The target was an AlpA family transcriptional regulator from Citricoccus muralis.

Target sequence: MEEDQLYRPGPTAEYLGSTVNTLAYWRYVGQGPAFIKIGRNVSYRGSDVKAWLQAQTRTRTGEHASA

Starting antibody Fv, numbered sequentially along each chain: VH: QVQLQQSGPELVRPGASVKMSCKASGYTFTSYAIHWVKQRPGQALEWIGMIFIDVDLITLNQKFRGKATLNVDKSSNTAYMQLSSLTSEDSAVYYCARHRRGLDYWGQGTTLTVSS VL: DIQMTQSPASLSASVGETVTITCRASENILNSLTWYQQKQGKSPQLLVYNADKLAEGVPSRFSGSGSGTQFSLKINSLQPEDFGGYFCQHPGIFTLTFGGGTKLEVK

A model of the two together, with the target as the first chain:
Amino acid sequence: MEEDQLYRPGPTAEYLGSTVNTLAYWRYVGQGPAFIKIGRNVSYRGSDVKAWLQAQTRTRTGEHASA
Amino acid sequence: QVQLQQSGPELVRPGASVKMSCKASGYTFTSYAIHWVKQRPGQALEWIGMIFIDVDLITLNQKFRGKATLNVDKSSNTAYMQLSSLTSEDSAVYYCARHRRGLDYWGQGTTLTVSS
Amino acid sequence: DIQMTQSPASLSASVGETVTITCRASENILNSLTWYQQKQGKSPQLLVYNADKLAEGVPSRFSGSGSGTQFSLKINSLQPEDFGGYFCQHPGIFTLTFGGGTKLEVK
């Protein structure tokens, strides 16, 4: 995922191993990566997705073992 | 065209360590996470852990903390998993898989046999 | 922690029958559910992602359905090549959870 590129929810979900529905839920409840909304169009900046992902970590060897 | 080629079978003694590899080709290696999965004979699939390659972020199943160590070599498009302090419970087939829309491409598996 | 309960564990059926395998999540996972097929001695293969989307090359006799906590894989008009193992999976971002599997055997 390129740092300065904008991605639609589909490609962002594929990168994260998630779904478009999960991303939409996170936006609604104020969770997940930072996003850019212009009208009805949602985009994610690569740097914001990576920063969010790294902020979810606890250690390099693991965190929550089950989900 | 996407392929994940795993290293060959391993026969080792209890207490040893083993390092297995998963070489990716046919796509941009850093674009998708690599997962590792264990399957004992006749058993269900068990998730070991994953790596987000472009940010070097590793997540392990708690059951495998201290057992498994994940690494990548971006220059050779290769993911590695090391298993330590081997016991007979570690005898299994180990898969690597790419996650994009589910685990859409799997390696052929590496069979590990831990034998006295 | 999200647990996936898959049923049945074993199922016998004849060629031409229609079968359904179910998977239940311990909490709402929206449509984040994936199905895999694994034939004896082979790597798993992706069948369905996002609960109801067929992977490329998967025959249309396979279909996935469900959302929230209840999911199903349906196989219409079983073919000889459909016998084997089936697994559901929830792909959490930091953890993946597999169901216990279903062995589909010829009657």
């Amino acid at each position: 995922m390129e740092e300065d590129q904008l991605y639609r929810p589909g490609p962002t979900a594929e990168y994260l191993g998630s779904t478009v529905n999960t991303l939409a839920y996170w936006r609604y409840v104020g969770q997940g990566p930072a996003f850019i909304k212009i009208g009805r169009n949602v985009s994610y900046r690569g740097s914001d997705v990576k920063a969010w992902l790294q902020a979810q970590t606890r250690t390099r060897t693991g965190e929550h073992a089950s989900a | 065209q996407v392929q994940l080629q795993q290293s060959g079978p391993e026969l080792v003694r209890p207490g040893a360590s083993v390092k297995m590899s998963c070489k990716a080709s046919g796509y941009t290696f850093t674009s998708y996470a690599i997962h590792w999965v264990k399957q004992r004979p006749g058993q269900a699939l068990e998730w070991i852990g994953m790596i987000f390659i472009d940010v070097d972020l590793i997540t392990l199943n708690q059951k495998f903390r201290g057992k498994a160590t994940l690494n990548v070599d971006k220059s050779s498009n290769t993911a590695y998993m090391q298993l330590s302090s081997l016991t007979s419970e570690d005898s299994a087939v180990y898969y690597c898989a790419r996650h994009r829309r589910g685990l859409d491409y799997w390696g052929q598996g590496t069979t590990l046999t831990v034998s006295s | 922690d999200i647990q996936m309960t898959q049923s049945p564990a074993s199922l016998s059926a004849s060629v031409g029958e229609t079968v359904t395998i179910t998977c239940r999540a311990s909490e709402n996972i929206l449509n984040s559910l994936t199905w895999y097929q694994q034939k004896q001695g082979k790597s798993p293969q992706l069948l369905v992602y996002n609960a109801d989307k067929l992977a490329e090359g998967v025959p249309s006799r396979f279909s996935g359905s469900g959302s929230g906590t209840q999911f199903s894989l349906k196989i219409n008009s079983l073919q000889p090549e459909d016998f084997g193992g089936y697994f559901c999976q929830h792909p959490g971002i930091f953890t993946l959870t597999f169901g216990g599997g279903t062995k589909l055997e010829v009657k």

All structures and effects on binding were estimated by modeling, and none was tested experimentally.

## Design 1: Heavy-chain 52 and 100

Heavy-chain F to Y at position 52 and R to Y at position 100, placed in the starting design, shifted predicted binding very unfavorably. F52 had rested against target L16 and L53, and R100 had formed a salt bridge with target E14. The variant could not be placed reliably, leaving either mutation suspect.

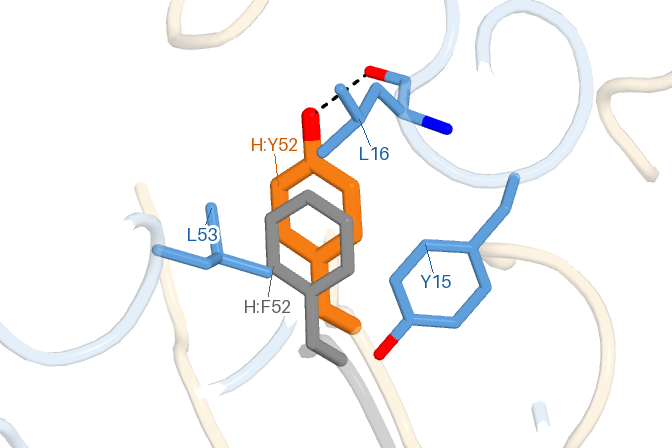
Heavy-chain F to Y at position 52 near target Y15, L16 and L53, with the old side chain gray, the new orange and the target blue. Throughout, dashed lines are the polar contacts of just the one model drawn; a bond that most other predictions lack is treated as absent in the text.

## Design 2: Heavy-chain 55, light-chain 91

Heavy-chain V to I at position 55 with light-chain P to N at position 91 gave a stronger predicted binder, which became the working design. The larger I55 kept target K50 and traded Q54 for hydrophobic L53. N91 hydrogen-bonded to the target G17 backbone, which proline had only grazed. Either could have helped, and the pose also shifted.

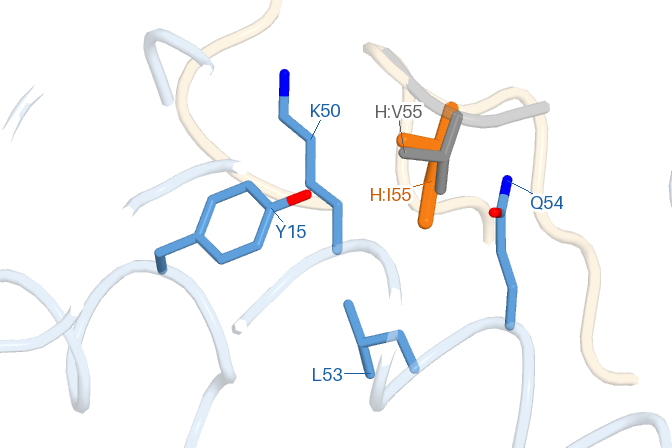
Heavy-chain V to I at position 55 near target K50, L53 and Q54.

## Design 3: Heavy-chain 52, light-chain 32 and 94

Heavy-chain F to Y at position 52, with light-chain S to N at 32 and F to L at 94, improved predicted binding and became the working design. As the pose shifted, Y52 kept its contacts with target Y15, L16 and L53 and added a hydrogen bond to the L16 backbone. N32 preserved a bond to target T22, while L94 kept target Q56 and exchanged W52 and L53 for T57. Tyrosine's acceptance here suggested that losing heavy-chain R100 had hurt design 1.

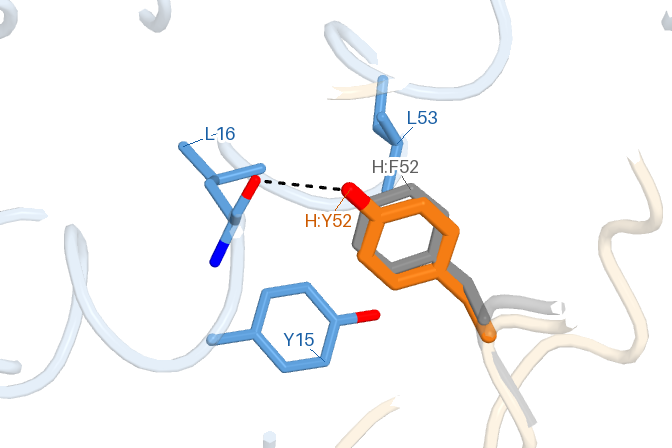
Heavy-chain F to Y at position 52 near target Y15, L16 and L53.

## Design 4: Heavy-chain 52 and 59, light-chain 30

By the model's reckoning, heavy-chain Y to F at position 52 and T to S at 59, with light-chain L to F at 30, made a far weaker binder. The pose moved, and F52, lacking a hydroxyl, lost the bond to target L16. S59 gave up a marginal contact with target T57, and F30 kept target Y25 but lost T22. Each loss may have contributed.

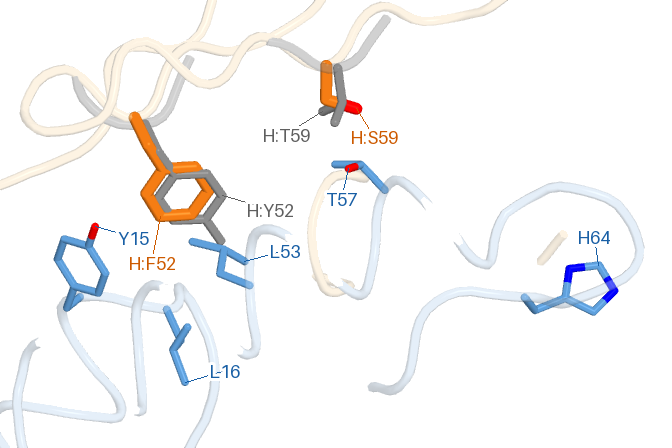
Heavy-chain Y to F at position 52 and T to S at 59 near target Y15, L16, L53 and T57.

## Design 5: Light-chain 31

With light-chain N to D at position 31, the complex was expected to be about as stable as before. The similarly shaped D31 kept the contacts with target T19 and N21, now hydrogen-bonding to both. The added bond brought no evident gain, and N31 stayed.

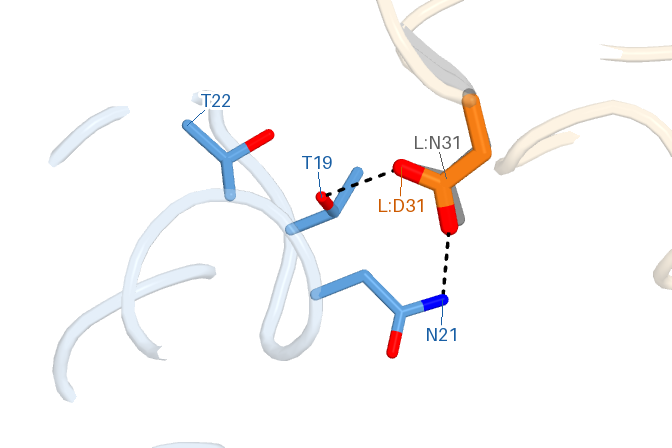
Light-chain N to D at position 31 near target T19, N21 and T22.

## Design 6: Heavy-chain 55, light-chain 32

Heavy-chain I to E at position 55 and light-chain N to H at position 32 shifted predicted binding sharply for the worse. No dependable complex emerged. I55 had lain against target K50, L53 and Q54, and N32 had bonded to target T22. Charge beside L53 or a ring beside T22 may have fitted poorly.

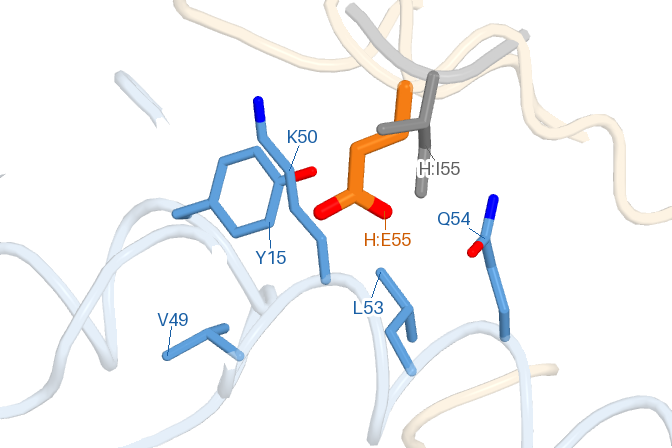
Heavy-chain I to E at position 55, overlaid on the earlier pose, near target K50, L53 and Q54.

## Design 7: Heavy-chain 54, light-chain 50

The binder with heavy-chain D to E at position 54 and light-chain N to F at position 50 was predicted to be far weaker. E54 retained the salt bridge to target K50 and hydrogen bonds to Y15 and the M1 backbone, but both it and heavy-chain Y52 lacked the earlier packing against Y15. F50 touched target T19, as asparagine had. These modest changes did not fully explain the drop.

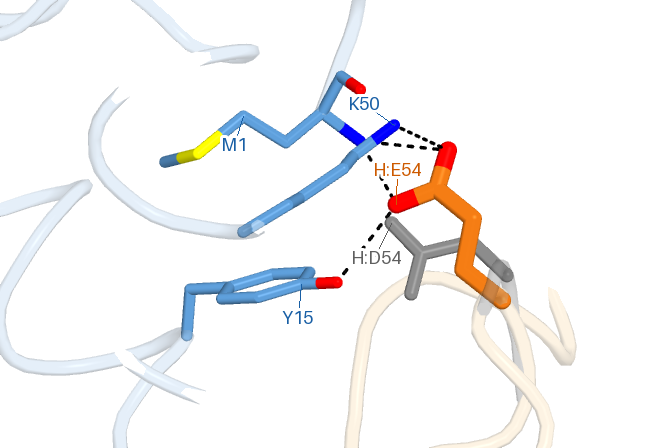
Heavy-chain D to E at position 54 near target M1, Y15 and K50.

## Design 8: Light-chain 31 and 32

Light-chain N to Q at position 31 and N to T at position 32 brought a predicted regression from the working design. The longer Q31 bonded to target N21 instead of T19, and T32 touched target T19 but lost the T22 bond. The asparagines apparently suited the spacing of these polar groups better.

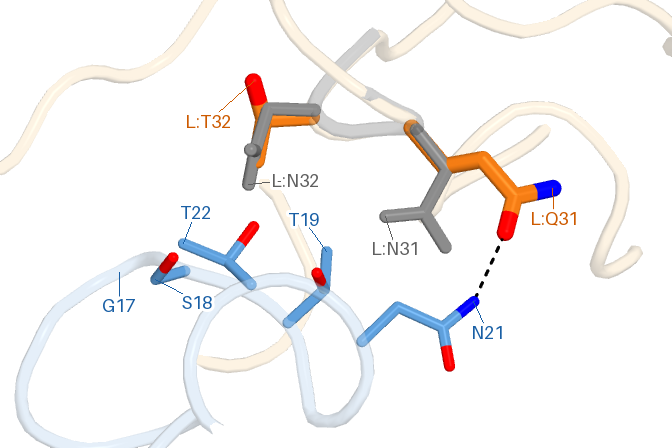
Light-chain N to Q at position 31 and N to T at 32 near target T19, N21 and T22.

## Design 9: Light-chain 32 and 94

The model judged light-chain N to L at position 32 with L to F at position 94 a much weaker binder. L32 met target S18 and T19 but could not hydrogen-bond to T22. F94 added target L53 and R60 to Q56 and T57. Phenylalanine had served there earlier, so the nonpolar residue at 32 seemed the likelier problem.

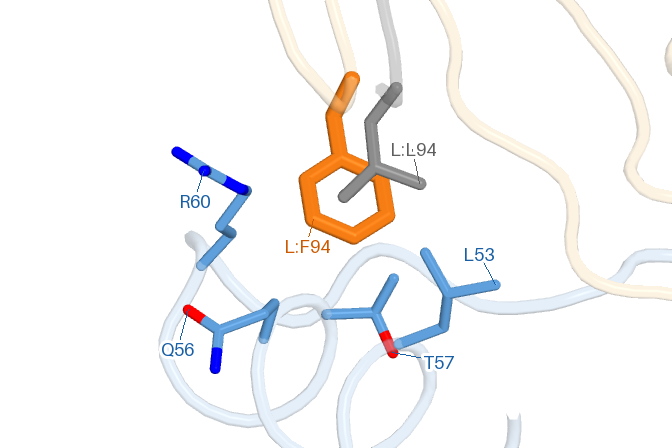
Light-chain L to F at position 94 near target L53, Q56, T57 and R60.

## Design 10: Heavy-chain 101, light-chain 93 and 94

Given heavy-chain R to T at position 101 and light-chain I to V at 93 and L to V at 94, predicted stability was about unchanged. T101 still touched target E14, without the salt bridge. Both valines lost target Q56, though V93 kept L16 and W52, and V94 kept T57. The lost contacts appeared dispensable, but the working design was retained.

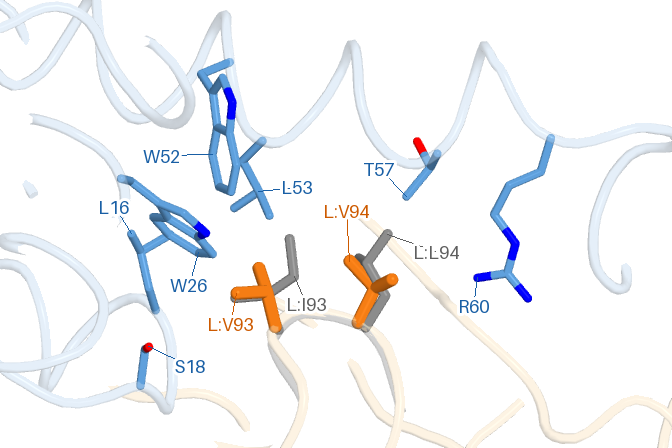
Light-chain I to V at position 93 and L to V at 94 near target L16, W52 and T57.

## Design 11: Heavy-chain 57

Heavy-chain L to Q at position 57 shifted predicted binding unfavorably. Q57 kept leucine's contacts with target L53 and T57, adding Q54 and a hydrogen bond to the L53 backbone. Hydrophobic cover on this helix was probably worth more than a bond that required an amide to shed water.

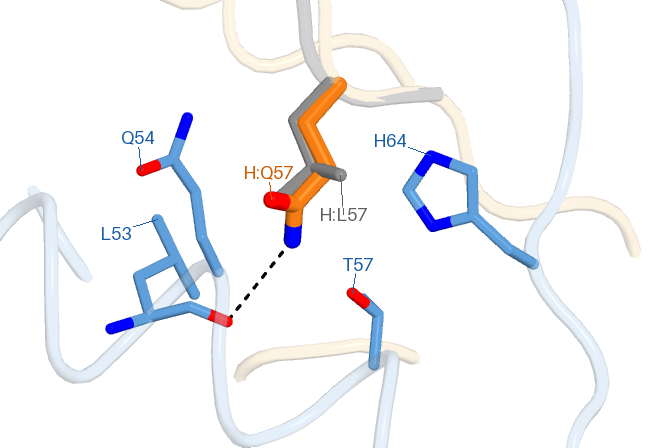
Heavy-chain L to Q at position 57 near target L53, Q54 and T57.

## Design 12: Light-chain 32 and 95

Light-chain N to S at position 32 with T to D at position 95 gave a predicted binder comparable to the working design, which was kept. S32 lost the target T22 bond and only brushed T19, and neither residue at 95 steadily engaged the target. That bond thus seemed inessential, so its loss alone probably did not explain designs 8 and 9.

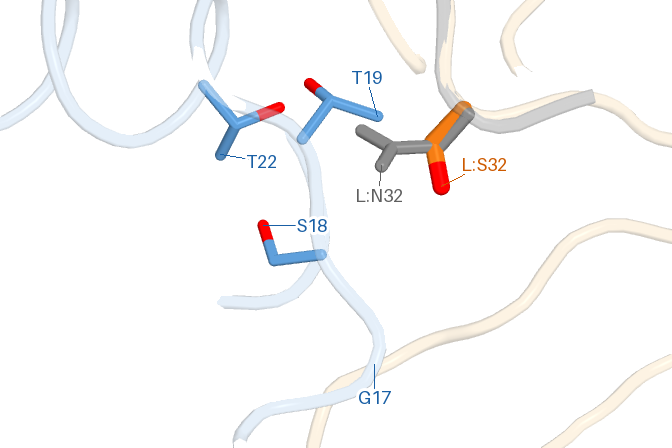
Light-chain N to S at position 32 near target S18, T19 and T22.

## Design 13: Light-chain 30, 31 and 95

Light-chain L to F at position 30, N to D at 31 and T to V at 95 set predicted binding back. F30 again held target Y25 but lost T22, and light-chain N91 lost its bond to target G17. D31 bonded to target T19 and N21, as when it had been neutral alone, and position 95 remained disengaged. F30 was therefore the likeliest cause.

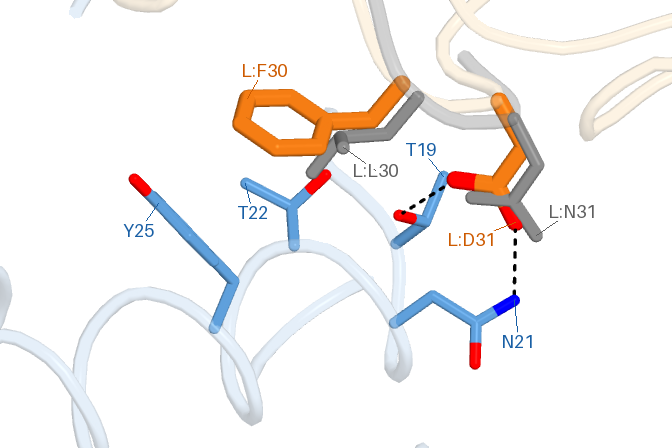
Light-chain L to F at position 30 and N to D at 31 near target T19, N21, T22 and Y25.

## Design 14: Heavy-chain 99

By the model's estimate, heavy-chain H to Q at position 99 made a stronger binder, and it became the working design. Q99 kept histidine's contact with target G17 and added hydrogen bonds to the Y15 and L16 backbone. The flexible amide apparently reached groups at this helix end that the ring could not, outweighing some lost packing nearby.

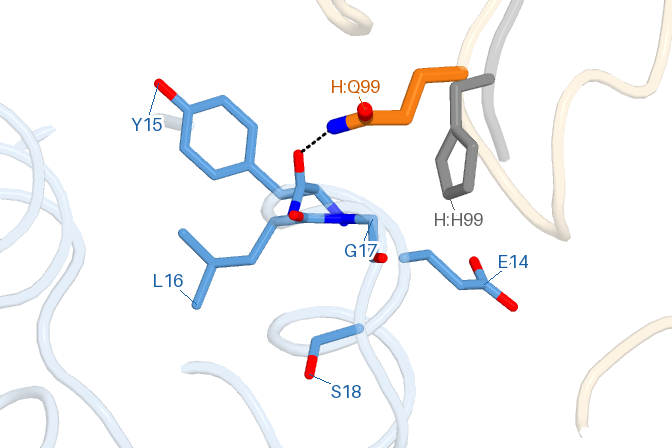
Heavy-chain H to Q at position 99 near target Y15, L16 and G17.

## Design 15: Light-chain 32 and 93

With light-chain N to Y at position 32 and I to F at position 93, the complex was expected to be far less stable. N32 had bonded to target T22, and I93 had nestled against target W26 and W52. The variant found no trustworthy placement, perhaps because one or both rings crowded the interface.

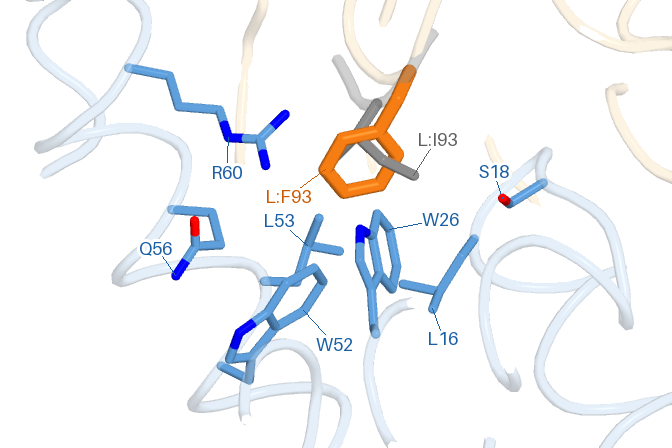
Light-chain I to F at position 93 near target L16, W26 and W52.

## Design 16: Heavy-chain 99

Heavy-chain Q to F at position 99 shifted predicted binding very unfavorably. F99 still touched target G17 but lost the bonds to the Y15 and L16 backbone. This lone mutation suggested that the site needed a polar partner.

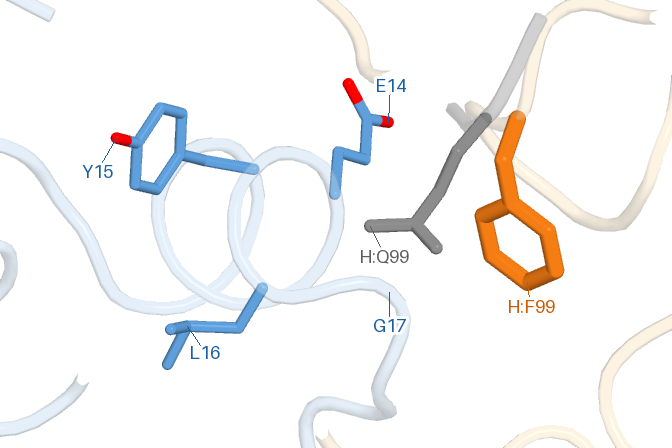
Heavy-chain Q to F at position 99 near target Y15, L16 and G17.

## What the predictions favored

Design 14 was the best overall, predicted to bind far better than the start, with a confidently modeled interface. It carried heavy-chain Y52, I55 and Q99, and light-chain N32, N91 and L94.

Final sequence: VH: QVQLQQSGPELVRPGASVKMSCKASGYTFTSYAIHWVKQRPGQALEWIGMIYIDIDLITLNQKFRGKATLNVDKSSNTAYMQLSSLTSEDSAVYYCARQRRGLDYWGQGTTLTVSS VL: DIQMTQSPASLSASVGETVTITCRASENILNNLTWYQQKQGKSPQLLVYNADKLAEGVPSRFSGSGSGTQFSLKINSLQPEDFGGYFCQHNGILTLTFGGGTKLEVK

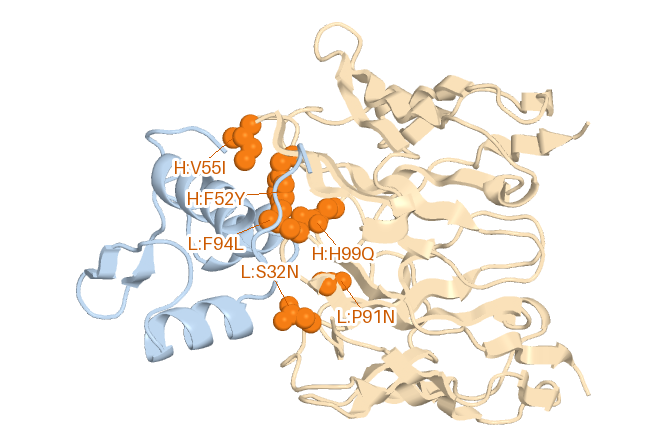
The final complex, with the target pale blue, the binder pale orange and side chains differing from the start as orange spheres.

The predictions favored hydrogen bonds to the target's Y15 and L16 backbone from heavy-chain Q99 and Y52. The best design paired target K50 with heavy-chain D54, and target E14 with heavy-chain R100 and R101, the latter apparently replaceable. Aliphatic side chains suited the rest of the target's helical surface: heavy-chain I55 and L57 around L53 and Q54, and light-chain L30, I93 and L94 against Y25, W26, W52 and T57. Near target T19, N21 and T22, compact polar residues fared best, with N or D at light-chain 31 and N or S at 32.

The clearest substitutions to avoid were phenylalanine at heavy-chain 99 and glutamine at heavy-chain 57. Aromatic residues at light-chain 30 and bulky ones at light-chain 32 also accompanied weaker predicted binding, though only in combination with other mutations.